Target, the phosphocarrier protein HPr from Paenibacillus: MQKTFKITSEDGIHARPATALVNTANKFKSEVFAESGGRKVTMKSILGVLSFGLEPGDTITFLASGEDEAEVMAALEDIMVKEGLGDLHE

Starting design, an antibody Fv: VH: QVQLVQSGAEVKKPGSSVKVSCKASGGTFNDYFIHWVRQAPGQGLEWIGRIILFNDSTNYNQKFKGRATITADKSTSTAYMELSSLRSEDTAVYYCARNTEDSSGVALYWGQGTLVTVSS VL: QIQLTQSPSSLSASVGDRVTITCSASSSVNAMYWYQQKPGKAPKAWIYYDKKLASGVPSRFSGSGSGTDYTLTISSLQPEDFATYYCQQDDGDSLTFGGGTKVEIK

Predicted structure:
């Protein structure tokens, strides 16, 4: 299961929202990855998530695989929207 | 696998400064968050601040802002915390801690602690 | 900054007792962590992400809660569980610790 977001935040995914995303991903059993610009990192690692250097207009794709993949994807989407990080990209 | 080794105990006078070192081994140093936490005798844990080594970003507990300075030397894999204008209330064990991963997720891994005693 | 209030500050219990420690946050937190500290030692990670036990932590320990209210429970207290337990949150900007709960054997 995957969803792609277009970044709208001027600061990209900085330490505060990155921590929220990583903490949330770590509560679920599914494997969770983020992919952007040809790089793929686990969403369960704060260092990986912080290393993307995203700017407004960039895209990031979350990939979840496991028994609770729908639940973790919904939780990550909620953070992206609530923290003003990006919008769902078709 | 990762080890944090701190500098030895220090005795300081009020009004002076102390600089505690925290040398990391194992893993890539630039990937770490380094936190500094202190514990006064018989007291709880108190966060001082942290540095994100990836981008040198620092943040401090407001209580210590203006007195605490956290730095790192990437060539020696060593983080530092300097506390100025010392008072007797600053007597504590000072810990460095870094984020690390294990099978349960990301957790803080702590150094052995450095006793700083401030007395006249 | 988010304030964490632990209760009780200390307790005394017998081997085999069920022990519950609470941690209340001043505002909602993403995840709660728990540390065990024995005298003269650095704290050890004990519970991650509300309820995940750290490696080697006995199954008699459990964590629960969400939002602002969290608990650590020891289902049957053992002599080696004598320690101080701290809750902790990390919001990416700062860490906050609870005041600690000292568990003593009666």
């Amino acid at each position: 299961m995957q969803k792609t977001f277009k970044i709208t935040s001027e600061d990209g995914i900085h330490a505060r929202p990155a921590t929220a995303l990583v903490n949330t991903a770590n509560k679920f059993k599914s494997e969770v990855f983020a992919e952007s610009g040809g790089r793929k990192v686990t969403m369960k690692s704060i260092l990986g998530v912080l290393s993307f250097g995203l700017e407004p207009g960039d895209t990031i794709t979350f990939l979840a695989s496991g028994e609770d993949e729908a639940e973790v994807m919904a939780a990550l989407e909620d953070i992206m929207v609530k923290e003003g990080l990006g919008d769902l990209h078709e | 696998q990762v080890q944090l080794v701190q500098s030895g105990a220090e005795v300081k006078k009020p009004g002076s400064s102390v600089k505690v070192s925290c040398k990391a081994s194992g893993g890539t140093f630039n990937d770490y968050f380094i936190h500094w936490v202190r514990q006064a005798p018989g007291q709880g844990l108190e966060w001082i601040g942290r540095i994100i080594l990836f981008n040198d970003s620092t943040n401090y507990n407001q209580k210590f802002k203006g007195r605490a300075t956290i730095t790192a030397d990437k060539s020696t894999s060593t983080a530092y915390m300097e506390l100025s204008s010392l008072r007797s209330e600053d007597t504590a064990v000072y810990y460095c801690a870094r984020n690390t991963e294990d099978s349960s997720g990301v957790a803080l891994y702590w150094g052995q602690g450095t006793l700083v005693t401030v007395s006249s | 900054q988010i304030q964490l209030t632990q209760s009780p500050s200390s307790l005394s219990a017998s081997v085999g007792d069920r022990v519950t420690i609470t941690c209340s946050a001043s505002s909602s937190v993403n995840a709660m962590y728990w540390y065990q500290q024995k005298p003269g030692k650095a704290p050890k990670a004990w519970i991650y992400y509300d309820k995940k036990l750290a490696s080697g932590v006995p199954s008699r320990f459990s964590g629960s809660g969400s939002g602002t209210d969290y608990t650590l429970t020891i289902s049957s207290l053992q002599p080696e569980d004598f320690a101080t337990y701290y809750c902790q949150q990390d919001d990416g900007d700062s860490l906050t610790f609870g005041g600690g709960t000292k568990v003593e054997i009666k």

The site is a largely helical face of HPr. It combines a hydrophobic patch (I46, L47, L50), a polar stretch (T19, N23, N26) and the basic residues R16 and K27, with K44 and S45 in an adjoining loop. At the start, heavy D31, F33 and F54 lie on or beside the patch, while the light chain covers HPr R16, A20, N23, N26 and K27.

Antibody residues are labelled heavy or light and numbered sequentially along each chain. Each mutant is compared with its parent, the best design up to that point. All structures and binding effects here are predicted by computation rather than measured in a laboratory.

## Mutant 1

Light N30M with light A31Q is predicted to be strongly deleterious. In the parent, light N30 rests on HPr A20 and hydrogen-bonds through its backbone to HPr K27, while light A31 sits against HPr N23. The mutant cannot be placed reliably on the target. Longer side chains may crowd this close approach to the helix.

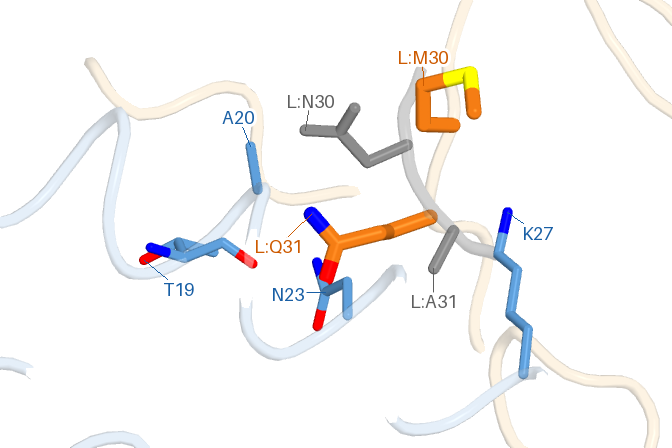
Light N30M and A31Q overlaid on the parent's pose, with old side chains gray, new ones orange, and HPr T19, A20, N23 and K27 blue. These views use one predicted model apiece and draw its polar contacts as dashes; only those that persist from model to model count as bonds in the text.

## Mutant 2

Heavy R50V with light N30D gives a large predicted loss. Heavy R50 only grazes HPr A15 in the parent, whereas light N30 engages HPr A20 and K27. Both substitutions make the antibody more negative, but without a dependable model of the complex, the cause remains open.

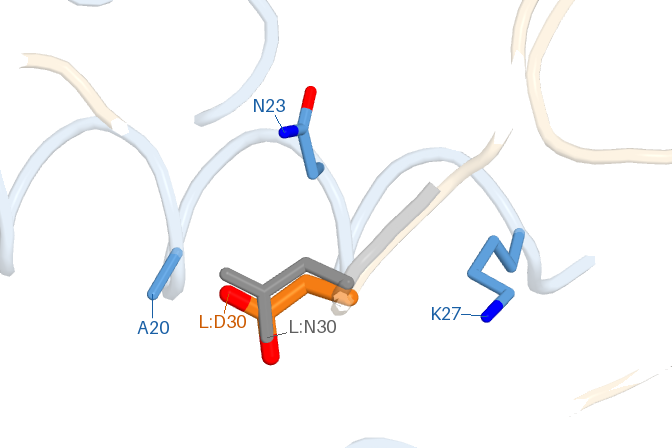
Light N30D beside HPr A20, N23 and K27.

## Mutant 3

Together, light A31Q, Y49S and D91Q are predicted to impair binding severely. Serine removes the ring that lies on HPr N23 and N26, and light D91Q removes a charge near HPr R16. No clear binding mode emerges. Light A31Q is shared with mutant 1, hinting at limited room beside HPr N23, though neither mutant isolates it.

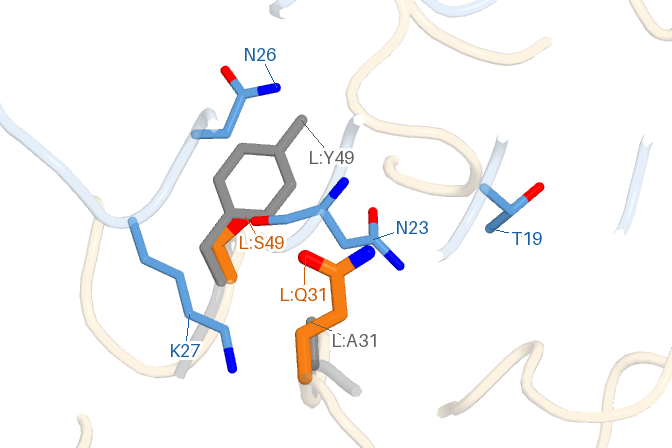
Light A31Q and Y49S overlaid on the parent's pose, with HPr T19, N23, N26 and K27.

## Mutant 4

Light V29I with light A31S is predicted to be neutral, and the parent is kept. Light position 29 makes no lasting target contact in either form. Light S31 stays against HPr N23 and adds a hydrogen bond to HPr K27, while light N30 trades its contact with HPr A20 for a hydrogen bond to HPr T24. A small side chain thus appears acceptable at light 31.

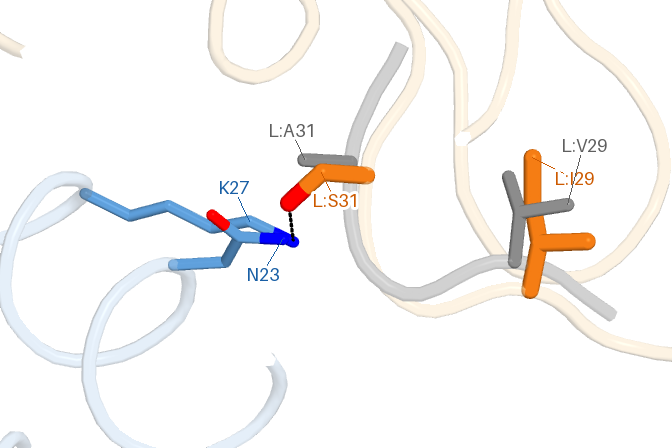
Light A31S and V29I with HPr N23 and K27.

## Mutant 5

Heavy S104E with light Y49L is predicted to improve binding, and both substitutions are carried forward. Leucine preserves the tyrosine's contacts with HPr N23 and N26, suggesting that a ring is unnecessary there. Heavy E104 just reaches HPr N26, where serine has no regular partner. Nearby, heavy V106 settles on HPr T19 and light N30 gains a hydrogen bond to HPr N23, so the benefit may be partly indirect.

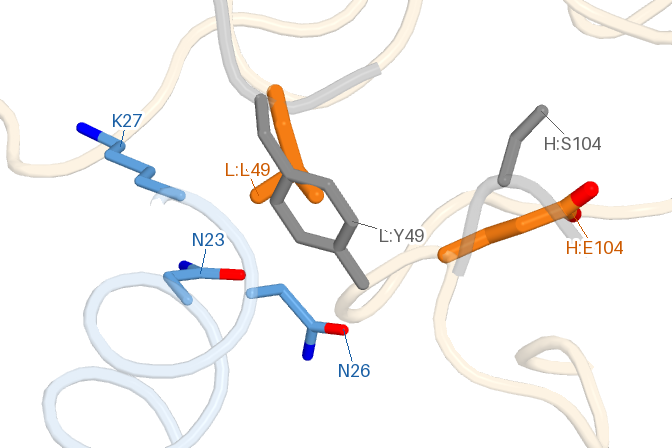
Light Y49L and heavy S104E with HPr N23, N26 and K27.

## Mutant 6

Heavy S103Y, heavy G105F and light G92W yield a predicted gain, making this mutant the parent. The original small residues only skim the target. Now heavy Y103 hydrogen-bonds to HPr N23 and lies on N26, heavy F105 meets HPr T19 and I46, and light W92 covers HPr A15, I46 and L50. Heavy E104 also gains a hydrogen bond to HPr S45.

On the patch, heavy F33 exchanges HPr L50 for L47, which heavy D31 and F54 release. The new rings plausibly fill gaps and bury hydrophobic surface, although their contributions cannot be separated.

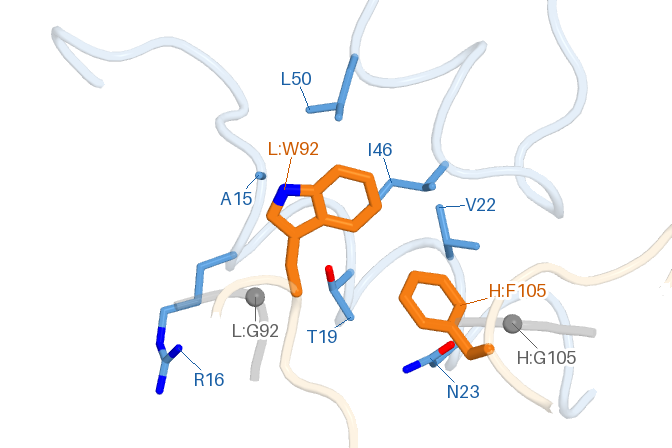
Light G92W and heavy G105F with HPr A15, R16, T19, I46 and L50.

## Mutant 7

Heavy Y103G with light Y33R is predicted to destabilize the complex greatly. Glycine forms backbone hydrogen bonds to HPr N26 and K44 but gives up the tyrosine's contacts. Heavy E104 also loses HPr S45, and light W92 loses HPr I46, perhaps because the heavy loop becomes more flexible. Light position 33 only brushes HPr N23 before and after, though its new charge could also matter.

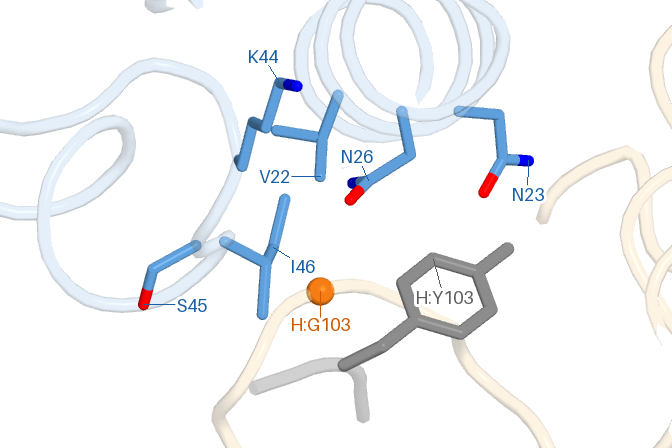
Heavy Y103G with HPr N23, N26, K44, S45 and I46.

## Mutant 8

Heavy E104K with light W92L is predicted to be very harmful. The mutant has no trustworthy bound structure, so only the parent offers clues. Lysine cannot accept a hydrogen bond from HPr S45 as glutamate can, and leucine offers less surface than tryptophan for spanning HPr A15, I46 and L50.

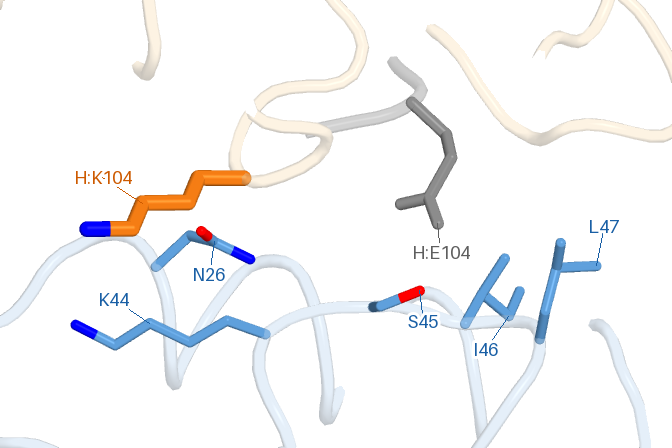
Heavy E104K overlaid on the parent's pose, with HPr K44, S45, I46 and L47.

## Mutant 9

Combining light N30V and D93G produces a large predicted loss. Valine lacks the amide that hydrogen-bonds to HPr N23, and glycine lacks the carboxylate that pairs with HPr R16. Either removal could matter, but the mutant's placement is too uncertain to show new contacts.

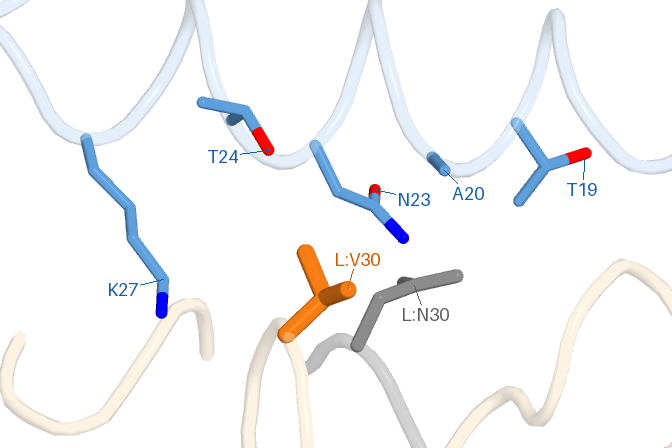
Light N30V with HPr A20, N23, T24 and K27.

## Mutant 10

Heavy F54G with light D50T is predicted to be highly deleterious, and no reliable complex is obtained. Heavy F54 has no persistent target contact in the parent, whereas light D50 forms a salt bridge with HPr K27. Losing that pair is the simpler explanation, although glycine could also loosen the heavy loop.

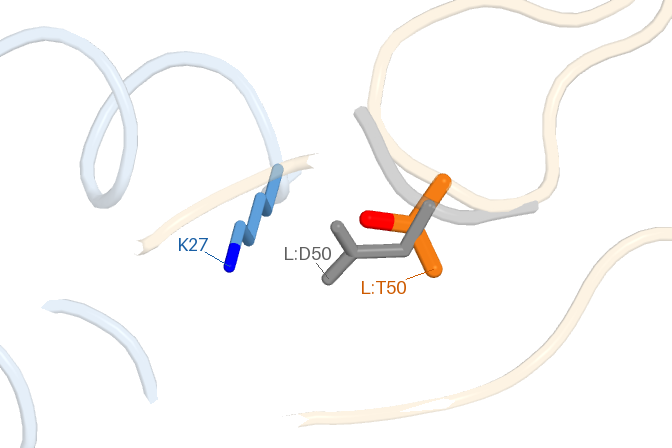
Light D50T overlaid on the parent's pose, with HPr K27.

## Mutant 11

Heavy E104S and light L49Y, which reverse mutant 5, are predicted to impair binding. Serine gives up the glutamate's contacts with HPr S45 and I46. Light Y49 gains a hydrogen bond to HPr N26 but leaves K27. Meanwhile, heavy Y103 loses HPr N23 and N26, and light K52 loses its bond to the HPr N26 backbone. The restored ring may compete with these neighbours for space.

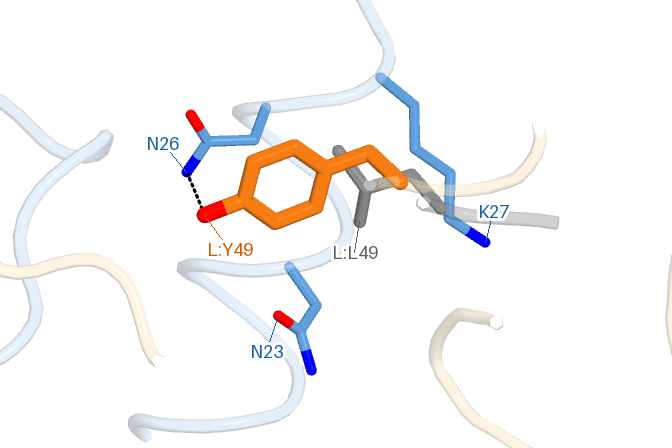
Light L49Y with HPr N23, N26 and K27.

## Mutant 12

Light N30H with light L49F is predicted to be harmful. Histidine keeps the contacts with HPr A20 and K27 but not the hydrogen bond to N23, and phenylalanine retains only HPr N26. Heavy Y103 again loses its contacts, consistent with interference from a ring at light 49. The salt bridge from light D93's neighbour, light D91, to HPr R16 also breaks. Extra packing by heavy F105 and light W92 apparently does not compensate.

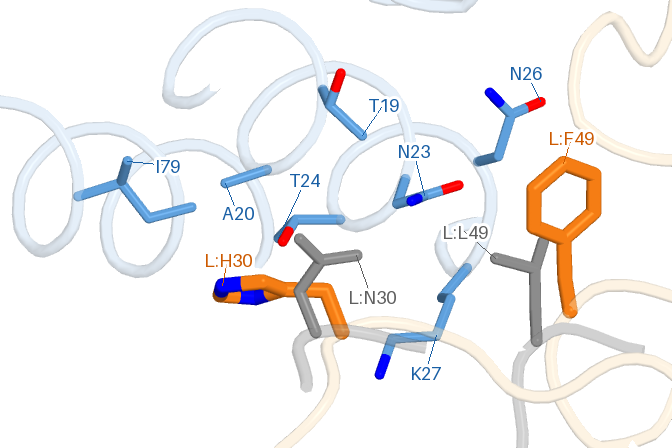
Light N30H and L49F with HPr A20, N23, N26 and K27.

## Mutant 13

Light D50E and D91W are predicted to destabilize the complex severely. Light E50 maintains the salt bridge to HPr K27, but light W91 replaces the one to HPr R16 with packing against R16 and A20. The antibody also shifts on the target, possibly to accommodate the bulky ring or the longer acid.

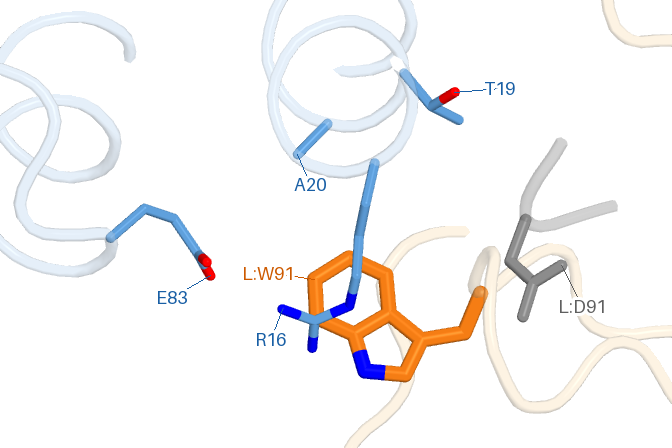
Light D91W with HPr R16, T19, A20 and E83.

## Mutant 14

Heavy A107F with heavy L108E is predicted to be beneficial, and the pair joins the parent. Neither position touches HPr consistently before or after, so direct contacts do not explain the result. An effect on the shape of the third heavy loop, CDR-H3, is one possibility.

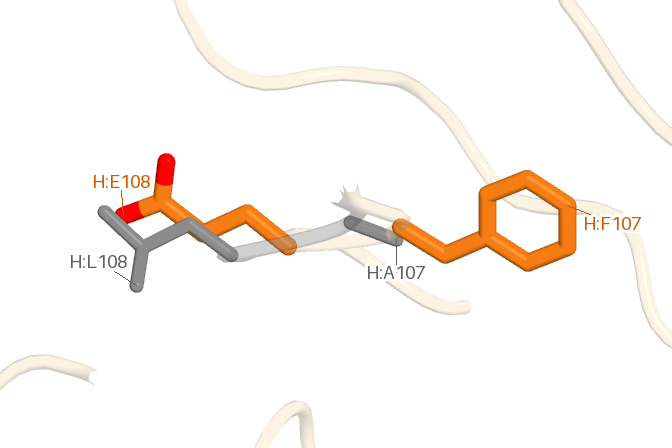
Heavy A107F and L108E, with no HPr residue near enough to draw.

## Mutant 15

Light D91W with light D93E brings a large predicted loss. Tryptophan lies against HPr R16, which light D91 only grazes in this parent. However, light E93 loses both the packing and the salt bridge that aspartate makes with that arginine. Conserving the charge appears insufficient, at least with a bulky residue nearby.

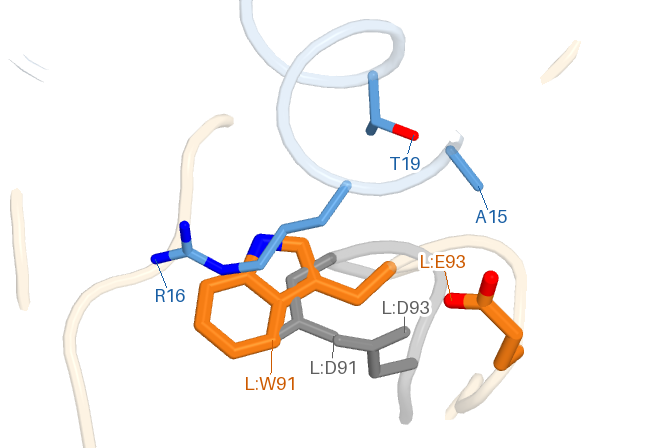
Light D91W and D93E with HPr A15, R16 and T19.

## Mutant 16

Heavy E104S, light W92G and light D93E are predicted to impair binding greatly. Serine withdraws from HPr S45, I46 and L47, and glycine uncovers HPr I46 and L50. Light E93 touches HPr R16 but again forms no salt bridge. Heavy Y103 loses its contacts too, as in mutant 11, suggesting that heavy E104 helps position it.

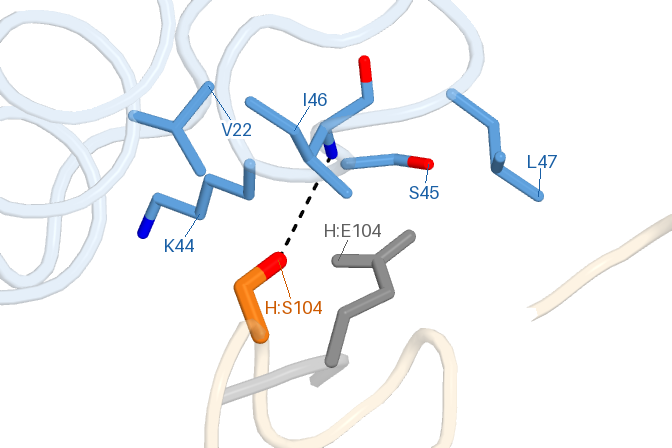
Heavy E104S with HPr K44, S45, I46 and L47.

## Mutant 17

Heavy Y103L with heavy F105H is predicted to be strongly deleterious. Leucine cannot supply the hydrogen bond to HPr N23 and scarcely reaches N26. The smaller, more polar histidine loses HPr T19 and I46, and light D93 no longer packs against HPr R16. Large rings with ample nonpolar surface seem better suited to this pair of positions.

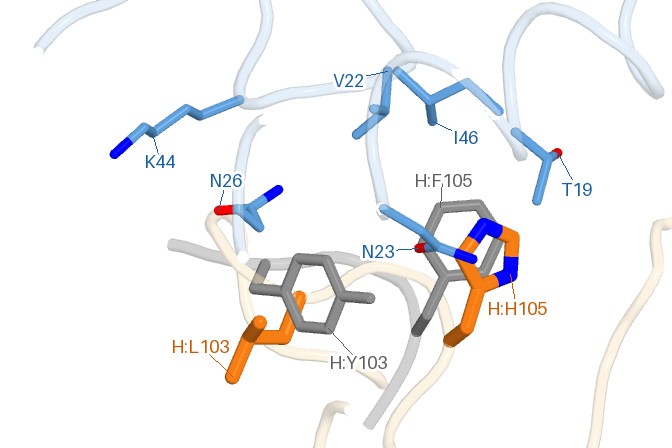
Heavy Y103L and F105H with HPr T19, N23, N26 and I46.

## Final design and target preferences

Mutant 14 is the best overall, with a large predicted gain over the start and a confidently modelled interface. It carries heavy S103Y, S104E, G105F, A107F and L108E, plus light Y49L and G92W.

Final sequence: VH: QVQLVQSGAEVKKPGSSVKVSCKASGGTFNDYFIHWVRQAPGQGLEWIGRIILFNDSTNYNQKFKGRATITADKSTSTAYMELSSLRSEDTAVYYCARNTEDYEFVFEYWGQGTLVTVSS VL: QIQLTQSPSSLSASVGDRVTITCSASSSVNAMYWYQQKPGKAPKAWIYLDKKLASGVPSRFSGSGSGTDYTLTISSLQPEDFATYYCQQDDWDSLTFGGGTKVEIK

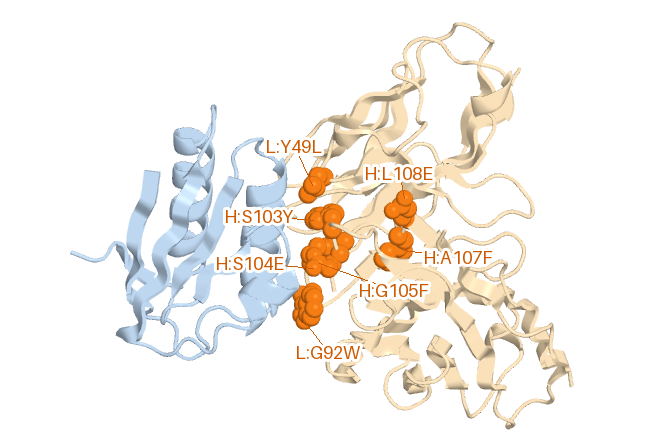
The final complex, with HPr pale blue, the antibody pale orange, and side chains that differ from the start as orange spheres.

Because every mutant combines substitutions, preferences at single positions are inferences. The predictions favor large aromatic residues around HPr I46, supplied by heavy F33, heavy F105 and light W92. They favor hydrogen-bonding partners for the polar surface: heavy Y103 at HPr N23, heavy E104 at HPr S45 and the I46 backbone, and light N30 along the helix near HPr T24. Acids suit the basic residues, with light D50 opposite HPr K27 and light D93 opposite HPr R16. Beside HPr N23, the preferred residues are alanine or serine at light 31 and leucine at light 49. Heavy F107 and E108 are favored as a pair despite lacking steady target contacts.

The predictions argue against long side chains at light 31, rings at light 49 or 91, and replacing light N30. They also disfavor shrinking the aromatics at heavy 103, heavy 105 and light 92, removing the interface acids, and even lengthening light D93 to glutamate.